User: The target is a DUF1579 domain-containing protein from Alphaproteobacteria: MLMTLTLIAALQTAPVAPPAPIDCSDPDHRAFDFWLGDWDVRQTGSEAVVAHSVISSTAGGCAIEEDYRQTVGPGGAPLTYHGVSFSVFDARRGEVWRQFYIDSGGGVTVFEGGVGDGAMVLVASGQPGAMQRMTVAAQADGSVRQQGESSTDGGATWTPGYDFTYRRR

The starting binder is a nanobody: QVQLQESGGGLVQAGGSLRLSCAASGFTFSGYRMGWYRQAPGKEREFVAWITNGGDIEYADSVKGRFTISRDNAKNTVYLQMNSLKPEDTAVYYCARLDFIAYGLKFYWGQGTQVTVSS

A model of the two together, with the target as the first chain:
Amino acid sequence: MLMTLTLIAALQTAPVAPPAPIDCSDPDHRAFDFWLGDWDVRQTGSEAVVAHSVISSTAGGCAIEEDYRQTVGPGGAPLTYHGVSFSVFDARRGEVWRQFYIDSGGGVTVFEGGVGDGAMVLVASGQPGAMQRMTVAAQADGSVRQQGESSTDGGATWTPGYDFTYRRR
Amino acid sequence: QVQLQESGGGLVQAGGSLRLSCAASGFTFSGYRMGWYRQAPGKEREFVAWITNGGDIEYADSVKGRFTISRDNAKNTVYLQMNSLKPEDTAVYYCARLDFIAYGLKFYWGQGTQVTVSS
């Protein structure tokens, strides 16, 4: 009498391989490098400097940092406005650009987006239907145009906010 | 919804005075910077004065010493006392709530009130 021993092998899943190391020198991480610089910021179409911005590589090339200081506001108002940000290509969580923007009004804005056709487009959401959009585009003359827009209808329509031209000091 | 209603505009002789009021509703008034802007025909809207939620005040150079901004948080009202008025002060005056956003300010405007200063 032959006894058949049925061996049930437990299926072992392979250990999850660690994520590949991130190479911050790759093209995806360099896509926003056109924004790097020491800039005078003007209202687009004007000679008047309204702000100064220093944009630098940090965290071993994995992040871009802005130190933005504005002294002239809309309508010629004197202003002491300081914004700081870090921009990063998040290779592991969606392969998108993220920017964390903090300012002297105590605001925190988290942008997400990406680069296409020579421009970075970043969008932040707030209260339902409220959005901010920032477009940062290299110009042929070596300047950078940066435009801000807002929406109150979930991005169906956009109202212009600011339009700046960054020129190297 | 943010609502701002200006009042107190009108016709006044040069050297005279007016007091503008802006009644606010639809938000926590005491938490926000409030301001006055003006727009003359054919010109860009220009800054006149603002007052922060902490009570710090700024004026345009053209109005310093003549205009005074104040706020009454219990009445949700911001004021502009305008003294020694000149013909060049003639404009539509707008009340504003000013929010900081990334790279600047977002404005919530009133409907405006006309101020006319005759010679």
């Amino acid at each position: 009498m032959l006894m058949t021993l049925t061996l049930i092998a437990a299926l072992q899943t392979a250990p999850v391989a660690p994520p590949a190391p991130i190479d911050c020198s790759d093209p995806d991480h360099r896509a926003f490098d056109f924004w790097l610089g020491d800039w005078d910021v003007r209202q687009t179409g004007s000679e008047a400097v309204v702000a100064h911005s220093v944009i630098s590589s940090t965290a071993g090339g994995c992040a871009i940092e802005e130190d933005y200081r504005q002294t002239v506001g809309p309508g010629g108002a004197p202003l002491t406005y300081h914004g700081v940000s870090f921009s990063v290509f998040d290779a592991r969580r969606g392969e998108v650009w993220r920017q964390f923007y903090i300012d002297s009004g105590g605001g925190v804005t988290v942008f997400e987006g990406g680069v296409g056709d020579g421009a970075m487009v970043l969008v932040a959401s707030g209260q339902p239907g409220a959005m901010q959009r920032m477009t940062v585009a290299a110009q042929a003359d070596g300047s950078v145009r940066q435009q801000g827009e807002s929406s109150t209808d979930g991005g169906a329509t956009w109202t212009p906010g600011y339009d700046f031209t960054y020129r190297r000091r | 919804q943010v609502q701002l209603q200006e009042s107190g505009g009108g016709l006044v002789q040069a050297g005279g005075s007016l007091r503008l009021s802006c009644a606010a509703s639809g938000f926590t008034f005491s938490g926000y910077r409030m301001g006055w802007y003006r727009q003359a025909p054919g010109k860009e809207r220009e800054f006149v004065a603002w007052i922060t939620n902490g009570g710090d005040i700024e004026y345009a150079d053209s109005v310093k010493g003549r205009f005074t901004i104040s706020r009454d948080n219990a009445k949700n009202t911001v004021y502009l006392q305008m003294n020694s008025l000149k013909p060049e002060d003639t404009a539509v005056y707008y009340c504003a709530r000013l929010d900081f956003i990334a790279y600047g300010l977002k404005f919530y405007w009133g409907q405006g009130t006309q101020v006319t200063v005759s010679s």

How does it sit on the target?

Advisor: All structures and outcomes here come from computation rather than measurement. Numbering runs sequentially along each chain, without an antibody scheme.

The binder's CDR3 loop lies against the target's strands. Its Tyr103 nestles among aromatic and polar side chains, with binder Phe100, Ile101 and Ala102 making contacts alongside. The binder's Phe107 and framework residues Tyr37 and Phe47 meet the target stretch from Pro74 to Pro78.

User: Binder Ala102 rests against target Tyr101 and Phe111. How does Ala102 to Thr alter recognition?

Advisor: Predicted recognition is essentially unchanged, so the parent sequence, the best design so far, keeps alanine. Threonine adds contact with target Thr109 and a hydrogen bond to target Gln132, without evident benefit.

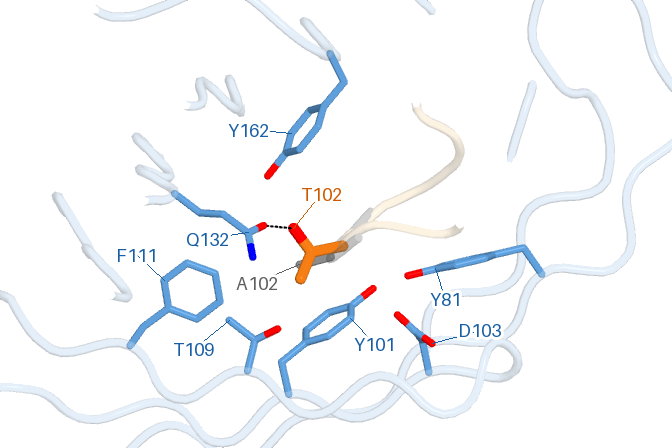
Ala102 to Thr near target Tyr101, Phe111 and Gln132, with the old side chain gray, the new one orange and target residues blue. Dashes in these pictures mark polar contacts in a single prediction; the text counts only contacts that most of the models share.

User: Consider Ala102 to Ile, against the same two rings. Does it raise, lower or preserve binding?

Advisor: It lowers predicted binding. No reliable pose emerges, though isoleucine's larger branched side chain may fit poorly here.

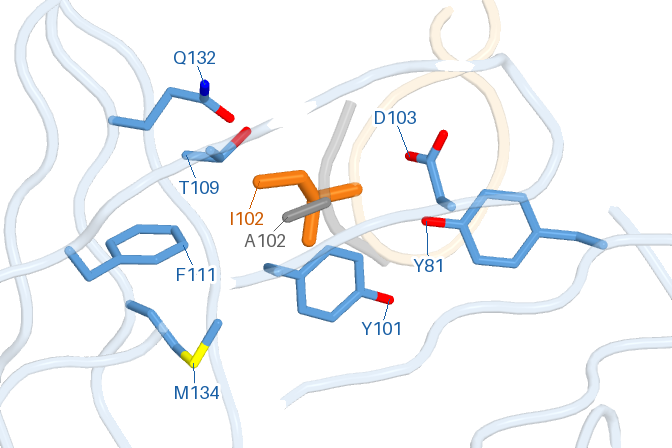
Ala102 to Ile near target Tyr101 and Phe111.

User: Binder Ile101 touches target Gln132, and its backbone hydrogen-bonds to target Tyr81. Is Ile101 to Gln better, worse or a tie?

Advisor: Better, by prediction, so it enters the parent sequence. Both contacts persist, and binder Tyr103 gains a hydrogen bond to target Gln146. That bond also appears in the neutral threonine mutant, so a likelier explanation is that an amide suits the polar neighbour, target Gln132.

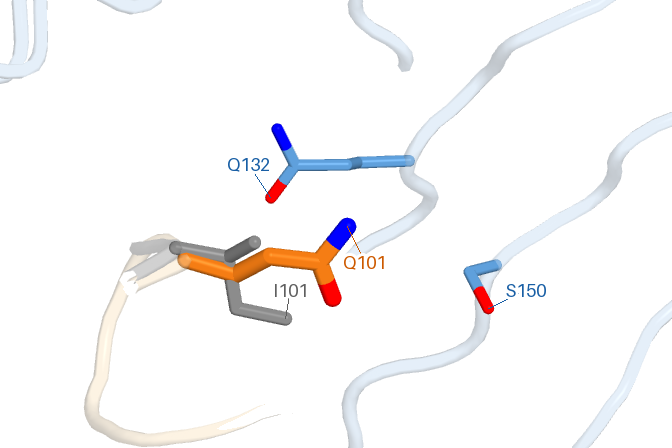
Ile101 to Gln beside target Gln132 and Ser150.

User: Binder Tyr103 hydrogen-bonds to target Glu66 and Gln146, amid target Tyr68, Tyr101, Met134 and Tyr162. Were the binder to carry Tyr103 to His, how would it fare?

Advisor: Likely worse than the parent sequence. Histidine keeps most contacts and adds a hydrogen bond to target Tyr166, but its smaller ring may fill the pocket less well.

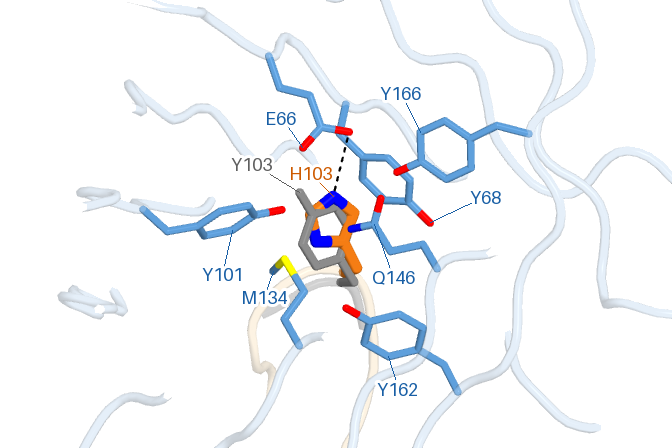
Tyr103 to His among target Glu66, Gln146 and Tyr166.

User: Back at binder Ala102, beside target Tyr101 and Phe111, is Ala102 to Phe an upgrade or a downgrade?

Advisor: A large predicted downgrade. The ring reaches target Thr109 and Gln132, and contacts appear elsewhere, but binder Gln101 loses its hold on target Tyr81 and Gln132. The bulk probably displaces the loop.

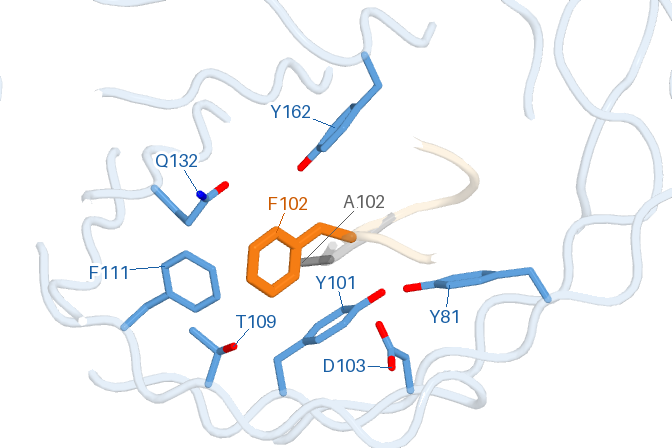
Ala102 to Phe near target Tyr101, Thr109, Phe111 and Gln132.

User: Rate Ala102 to His, which sets a smaller ring against that aromatic pair.

Advisor: Harmful, most likely. Histidine touches target Met134 and hydrogen-bonds to target Tyr162, but binder Gln101 slips off target Gln132, and binder Tyr103 loses its backbone bond to target Tyr101. Crowding is again plausible.

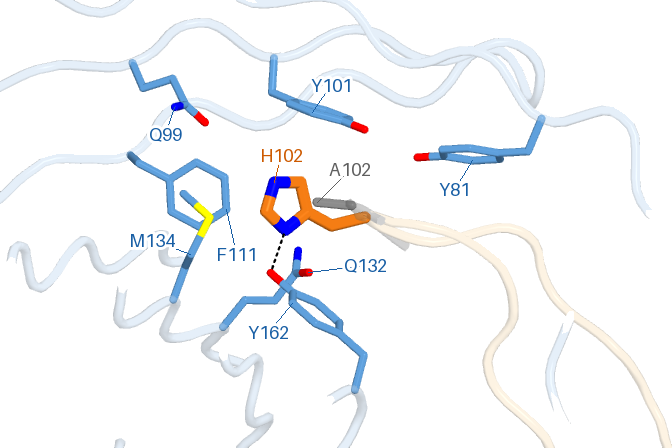
Ala102 to His near target Phe111, Met134 and Tyr162.

User: Binder Tyr103 reaches target Glu66 in the tyrosine-lined pocket. How does Tyr103 to Leu alter recognition?

Advisor: Predicted recognition worsens sharply, and the binder's placement is uncertain. Leucine has neither a flat ring nor a hydrogen-bonding tip, and the pocket probably favors both.

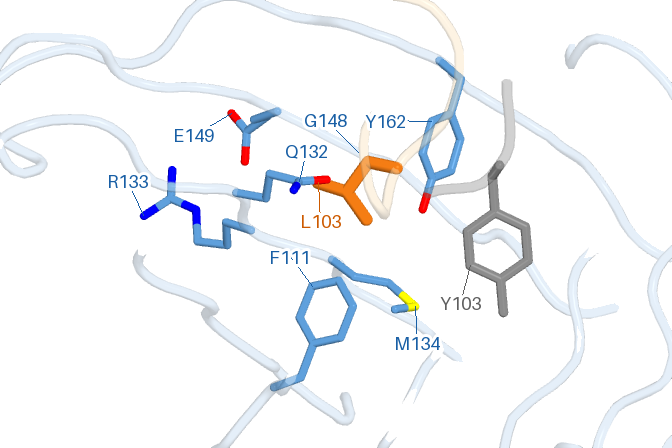
Tyr103 to Leu, laid onto the earlier design's pose, near target Phe111, Met134 and Tyr162.

User: Binder Gly104 only grazes target Gln70 and Tyr81. Does Gly104 to Ser raise, lower or preserve binding?

Advisor: It greatly lowers predicted binding. Serine meets target Tyr162, but two hydrogen bonds go: binder Tyr37 to the backbone of target Pro74, and binder Tyr103's backbone to target Tyr101. Glycine may permit a loop shape that side chains disturb.

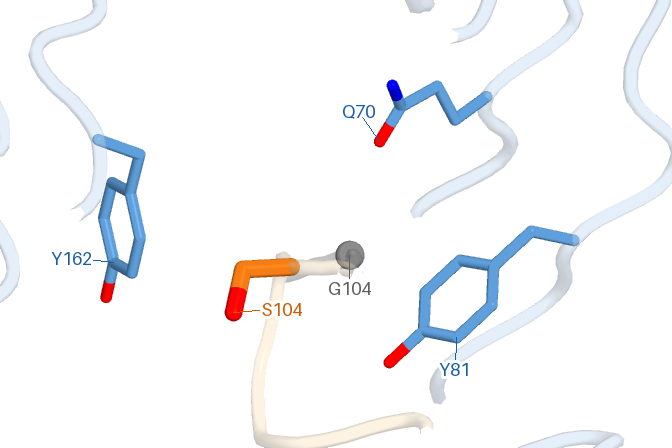
Gly104 to Ser near target Gln70, Tyr81 and Tyr162.

User: Binder Gln101 contacts target Tyr81 and Gln132. Tag Gln101 to Leu as better, worse or a tie.

Advisor: Worse, in the prediction. Leucine keeps both contacts, while binder Phe100 leaves target Gly105. With isoleucine also trailing glutamine, this position seems to prefer a polar side chain.

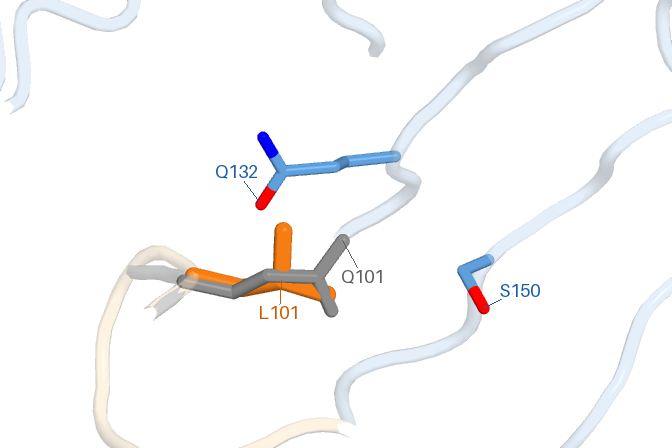
Gln101 to Leu beside target Gln132 and Ser150.

User: Binder Arg33, in CDR1, just brushes target Leu79. How would a binder carrying Arg33 to Trp fare?

Advisor: Likely worse than the parent sequence. Tryptophan finds no lasting target contact, and binder Gln101 loses its packing against target Gln132. The effect may be indirect, through CDR3's position.

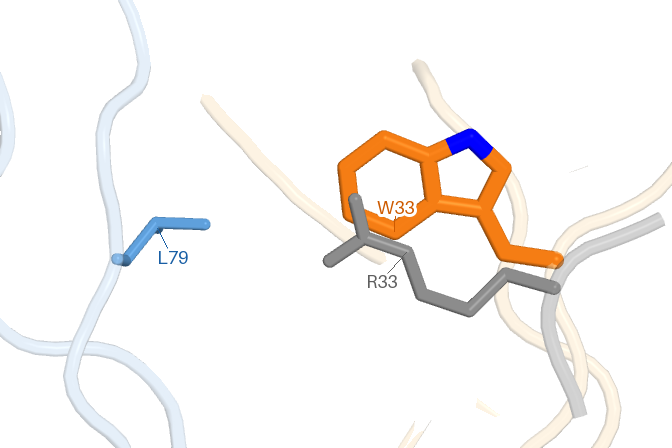
Arg33 to Trp near target Leu79.

User: Binder Phe107 leans on target Pro74. Is Phe107 to Leu an upgrade or a downgrade?

Advisor: A large predicted upgrade, and this mutant becomes the parent sequence. Leucine still touches target Pro74, binder Tyr37 and Leu105 now press against that proline too, and Leu105 also reaches target Leu79. The smaller side chain probably lets its neighbours settle closer.

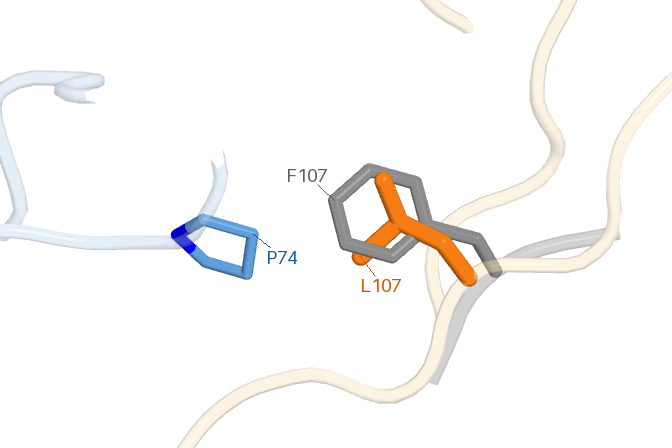
Phe107 to Leu beside target Pro74.

User: Rate Tyr103 to Met, replacing the binder's partner for target Glu66 and Gln146.

Advisor: Very harmful, most likely. There is no dependable pose to inspect, but a flexible, largely nonpolar chain presumably cannot replace the ring and hydroxyl.

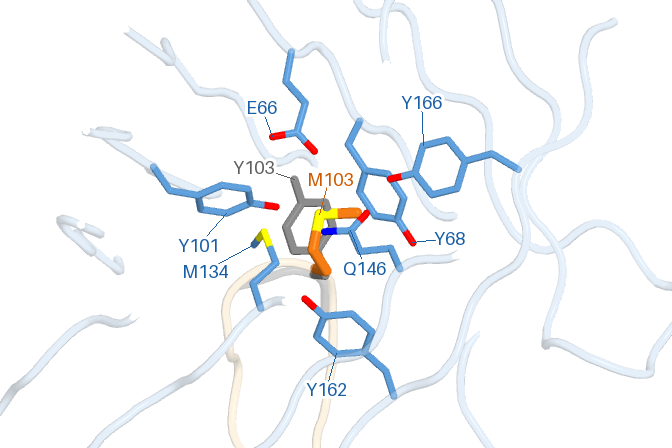
Tyr103 to Met with target Glu66, Tyr68 and Gln146.

User: Binder Gly54, in CDR2, makes no consistent target contact. How does Gly54 to Ser alter recognition?

Advisor: Predicted recognition is about the same, so glycine stays. Serine also remains clear of the target, which probably explains the tolerance.

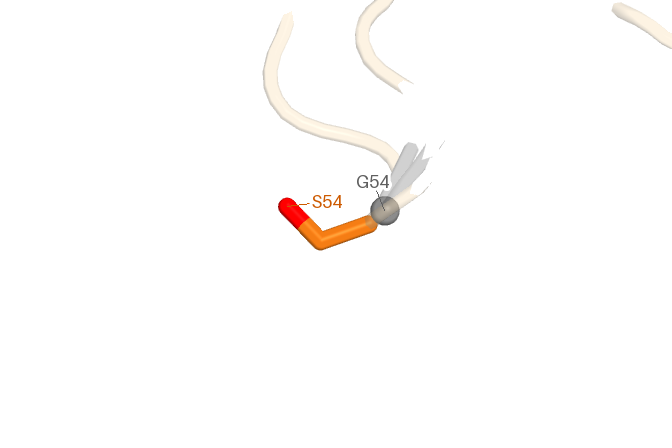
Gly54 to Ser, with no target residue close enough to draw.

User: Consider Leu98 to Ile, at a binder CDR3 position with no stable target contact. What happens to binding?

Advisor: Predicted binding rises, and the change joins the parent sequence. Isoleucine stays off the target too, and binder Ala102 loses a backbone hydrogen bond to target Gln132, so the contacts do not explain the gain.

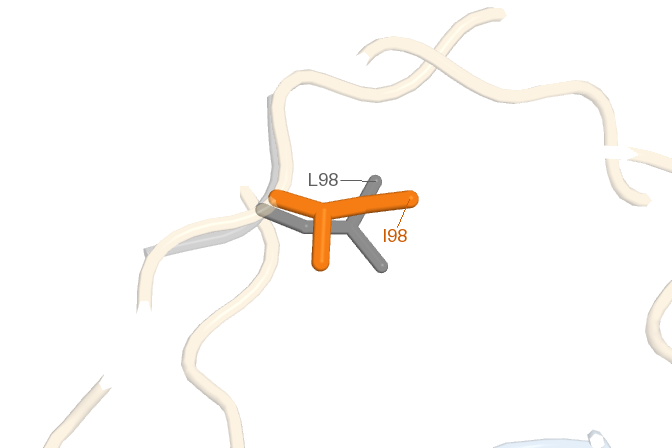
Leu98 to Ile, with no target residue near enough to show.

User: Binder Gly104 lightly touches target Gln70 and Tyr81. Is Gly104 to Gln better, worse or a tie?

Advisor: Worse, as modelled. Glutamine reaches target Gly161 and Tyr162, but binder Gln101 no longer rests on target Gln132. As with serine, a side chain here seems to unsettle the loop.

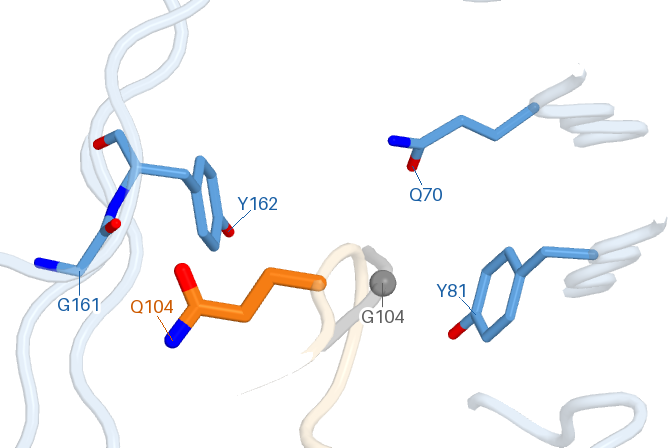
Gly104 to Gln near target Gln70, Tyr81, Gly161 and Tyr162.

User: Were the binder to carry Ala102 to Leu, where alanine meets target Tyr101 and Phe111, how would it fare?

Advisor: Likely worse than the parent sequence. Leucine adds target Thr109 and Gln132 to its contacts, but binder Gln101 and Tyr103 both lose some of theirs, including Tyr103's backbone bond to target Tyr101. This again suggests limited room.

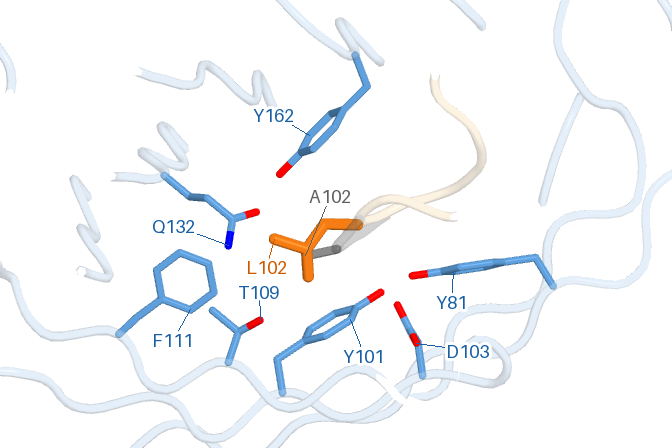
Ala102 to Leu near target Tyr101, Thr109, Phe111 and Gln132.

User: Binder Phe100 lies against target Tyr81 and Gly105. Is Phe100 to Gln an upgrade or a downgrade?

Advisor: Neither; it is a predicted sideways move, and phenylalanine stays. Glutamine keeps the contact with target Tyr81 but loses Gly105, suggesting that the ring is dispensable.

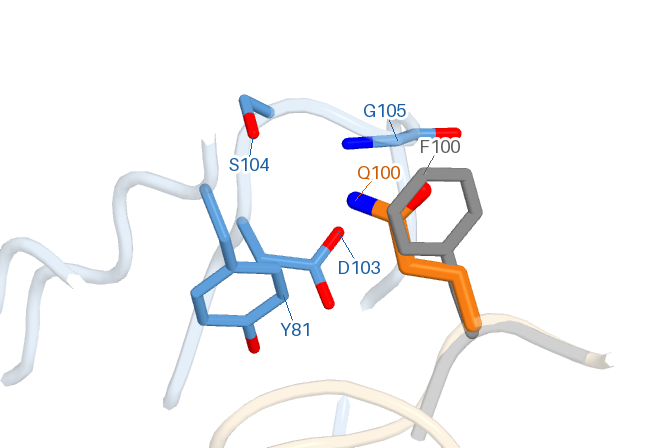
Phe100 to Gln near target Tyr81 and Gly105.

User: Rate Ala102 to Trp, again facing target Tyr101 and Phe111.

Advisor: Very harmful, most likely. Tryptophan spreads onto target Gln132, Arg133, Met134, Gly148 and Tyr162, while binder Gln101 loses its packing against Gln132. The loop probably has to shift to accommodate it.

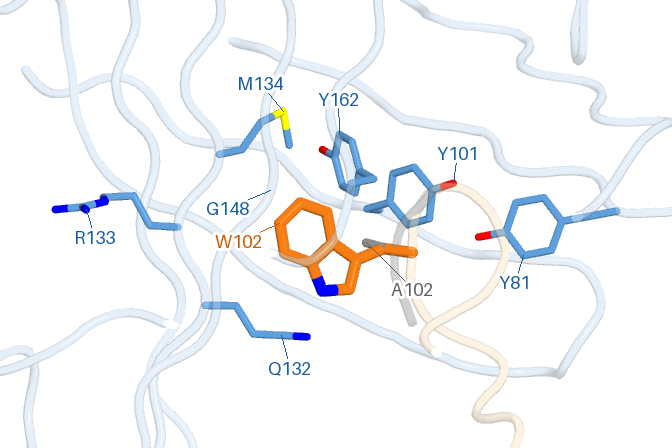
Ala102 to Trp among target Gln132, Arg133, Met134 and Tyr162.

User: Which design ranks highest overall?

Advisor: The mutant combining Leu98 to Ile, Ile101 to Gln and Phe107 to Leu. It is predicted to bind far better than the start, with a confidently modelled interface.

Its sequence is: QVQLQESGGGLVQAGGSLRLSCAASGFTFSGYRMGWYRQAPGKEREFVAWITNGGDIEYADSVKGRFTISRDNAKNTVYLQMNSLKPEDTAVYYCARIDFQAYGLKLYWGQGTQVTVSS

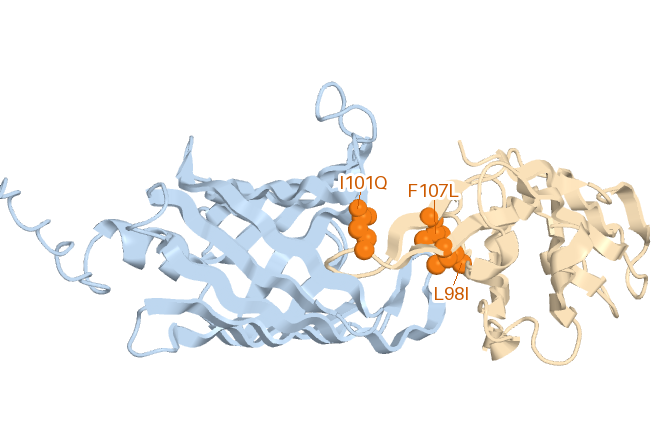
The whole final complex, with the target pale blue, the binder pale orange and the side chains that differ from the start as orange spheres.

User: What does this target want from a binder?

Advisor: The predictions favor tyrosine at binder position 103, with its ring in the aromatic pocket and hydrogen bonds to target Glu66 and Gln146. Its neighbours do best small: alanine at 102, with threonine tolerated, and glycine at 104. Binder position 101 prefers polar glutamine, which hydrogen-bonds to target Gln132 in the final model.

Around target Pro74 to Leu79, the favored binder has leucine at 107, packing alongside its Tyr37, Phe47, Trp50 and Leu105. Isoleucine is preferred at binder position 98 for unclear reasons, while 100 tolerates glutamine and 54 serine.

The predictions argue against replacing binder Tyr103, adding bulk at 102 or 104, or placing leucine or isoleucine at 101 or tryptophan at 33. A larger side chain can touch more of this target and still rank lower when its neighbours lose their fit.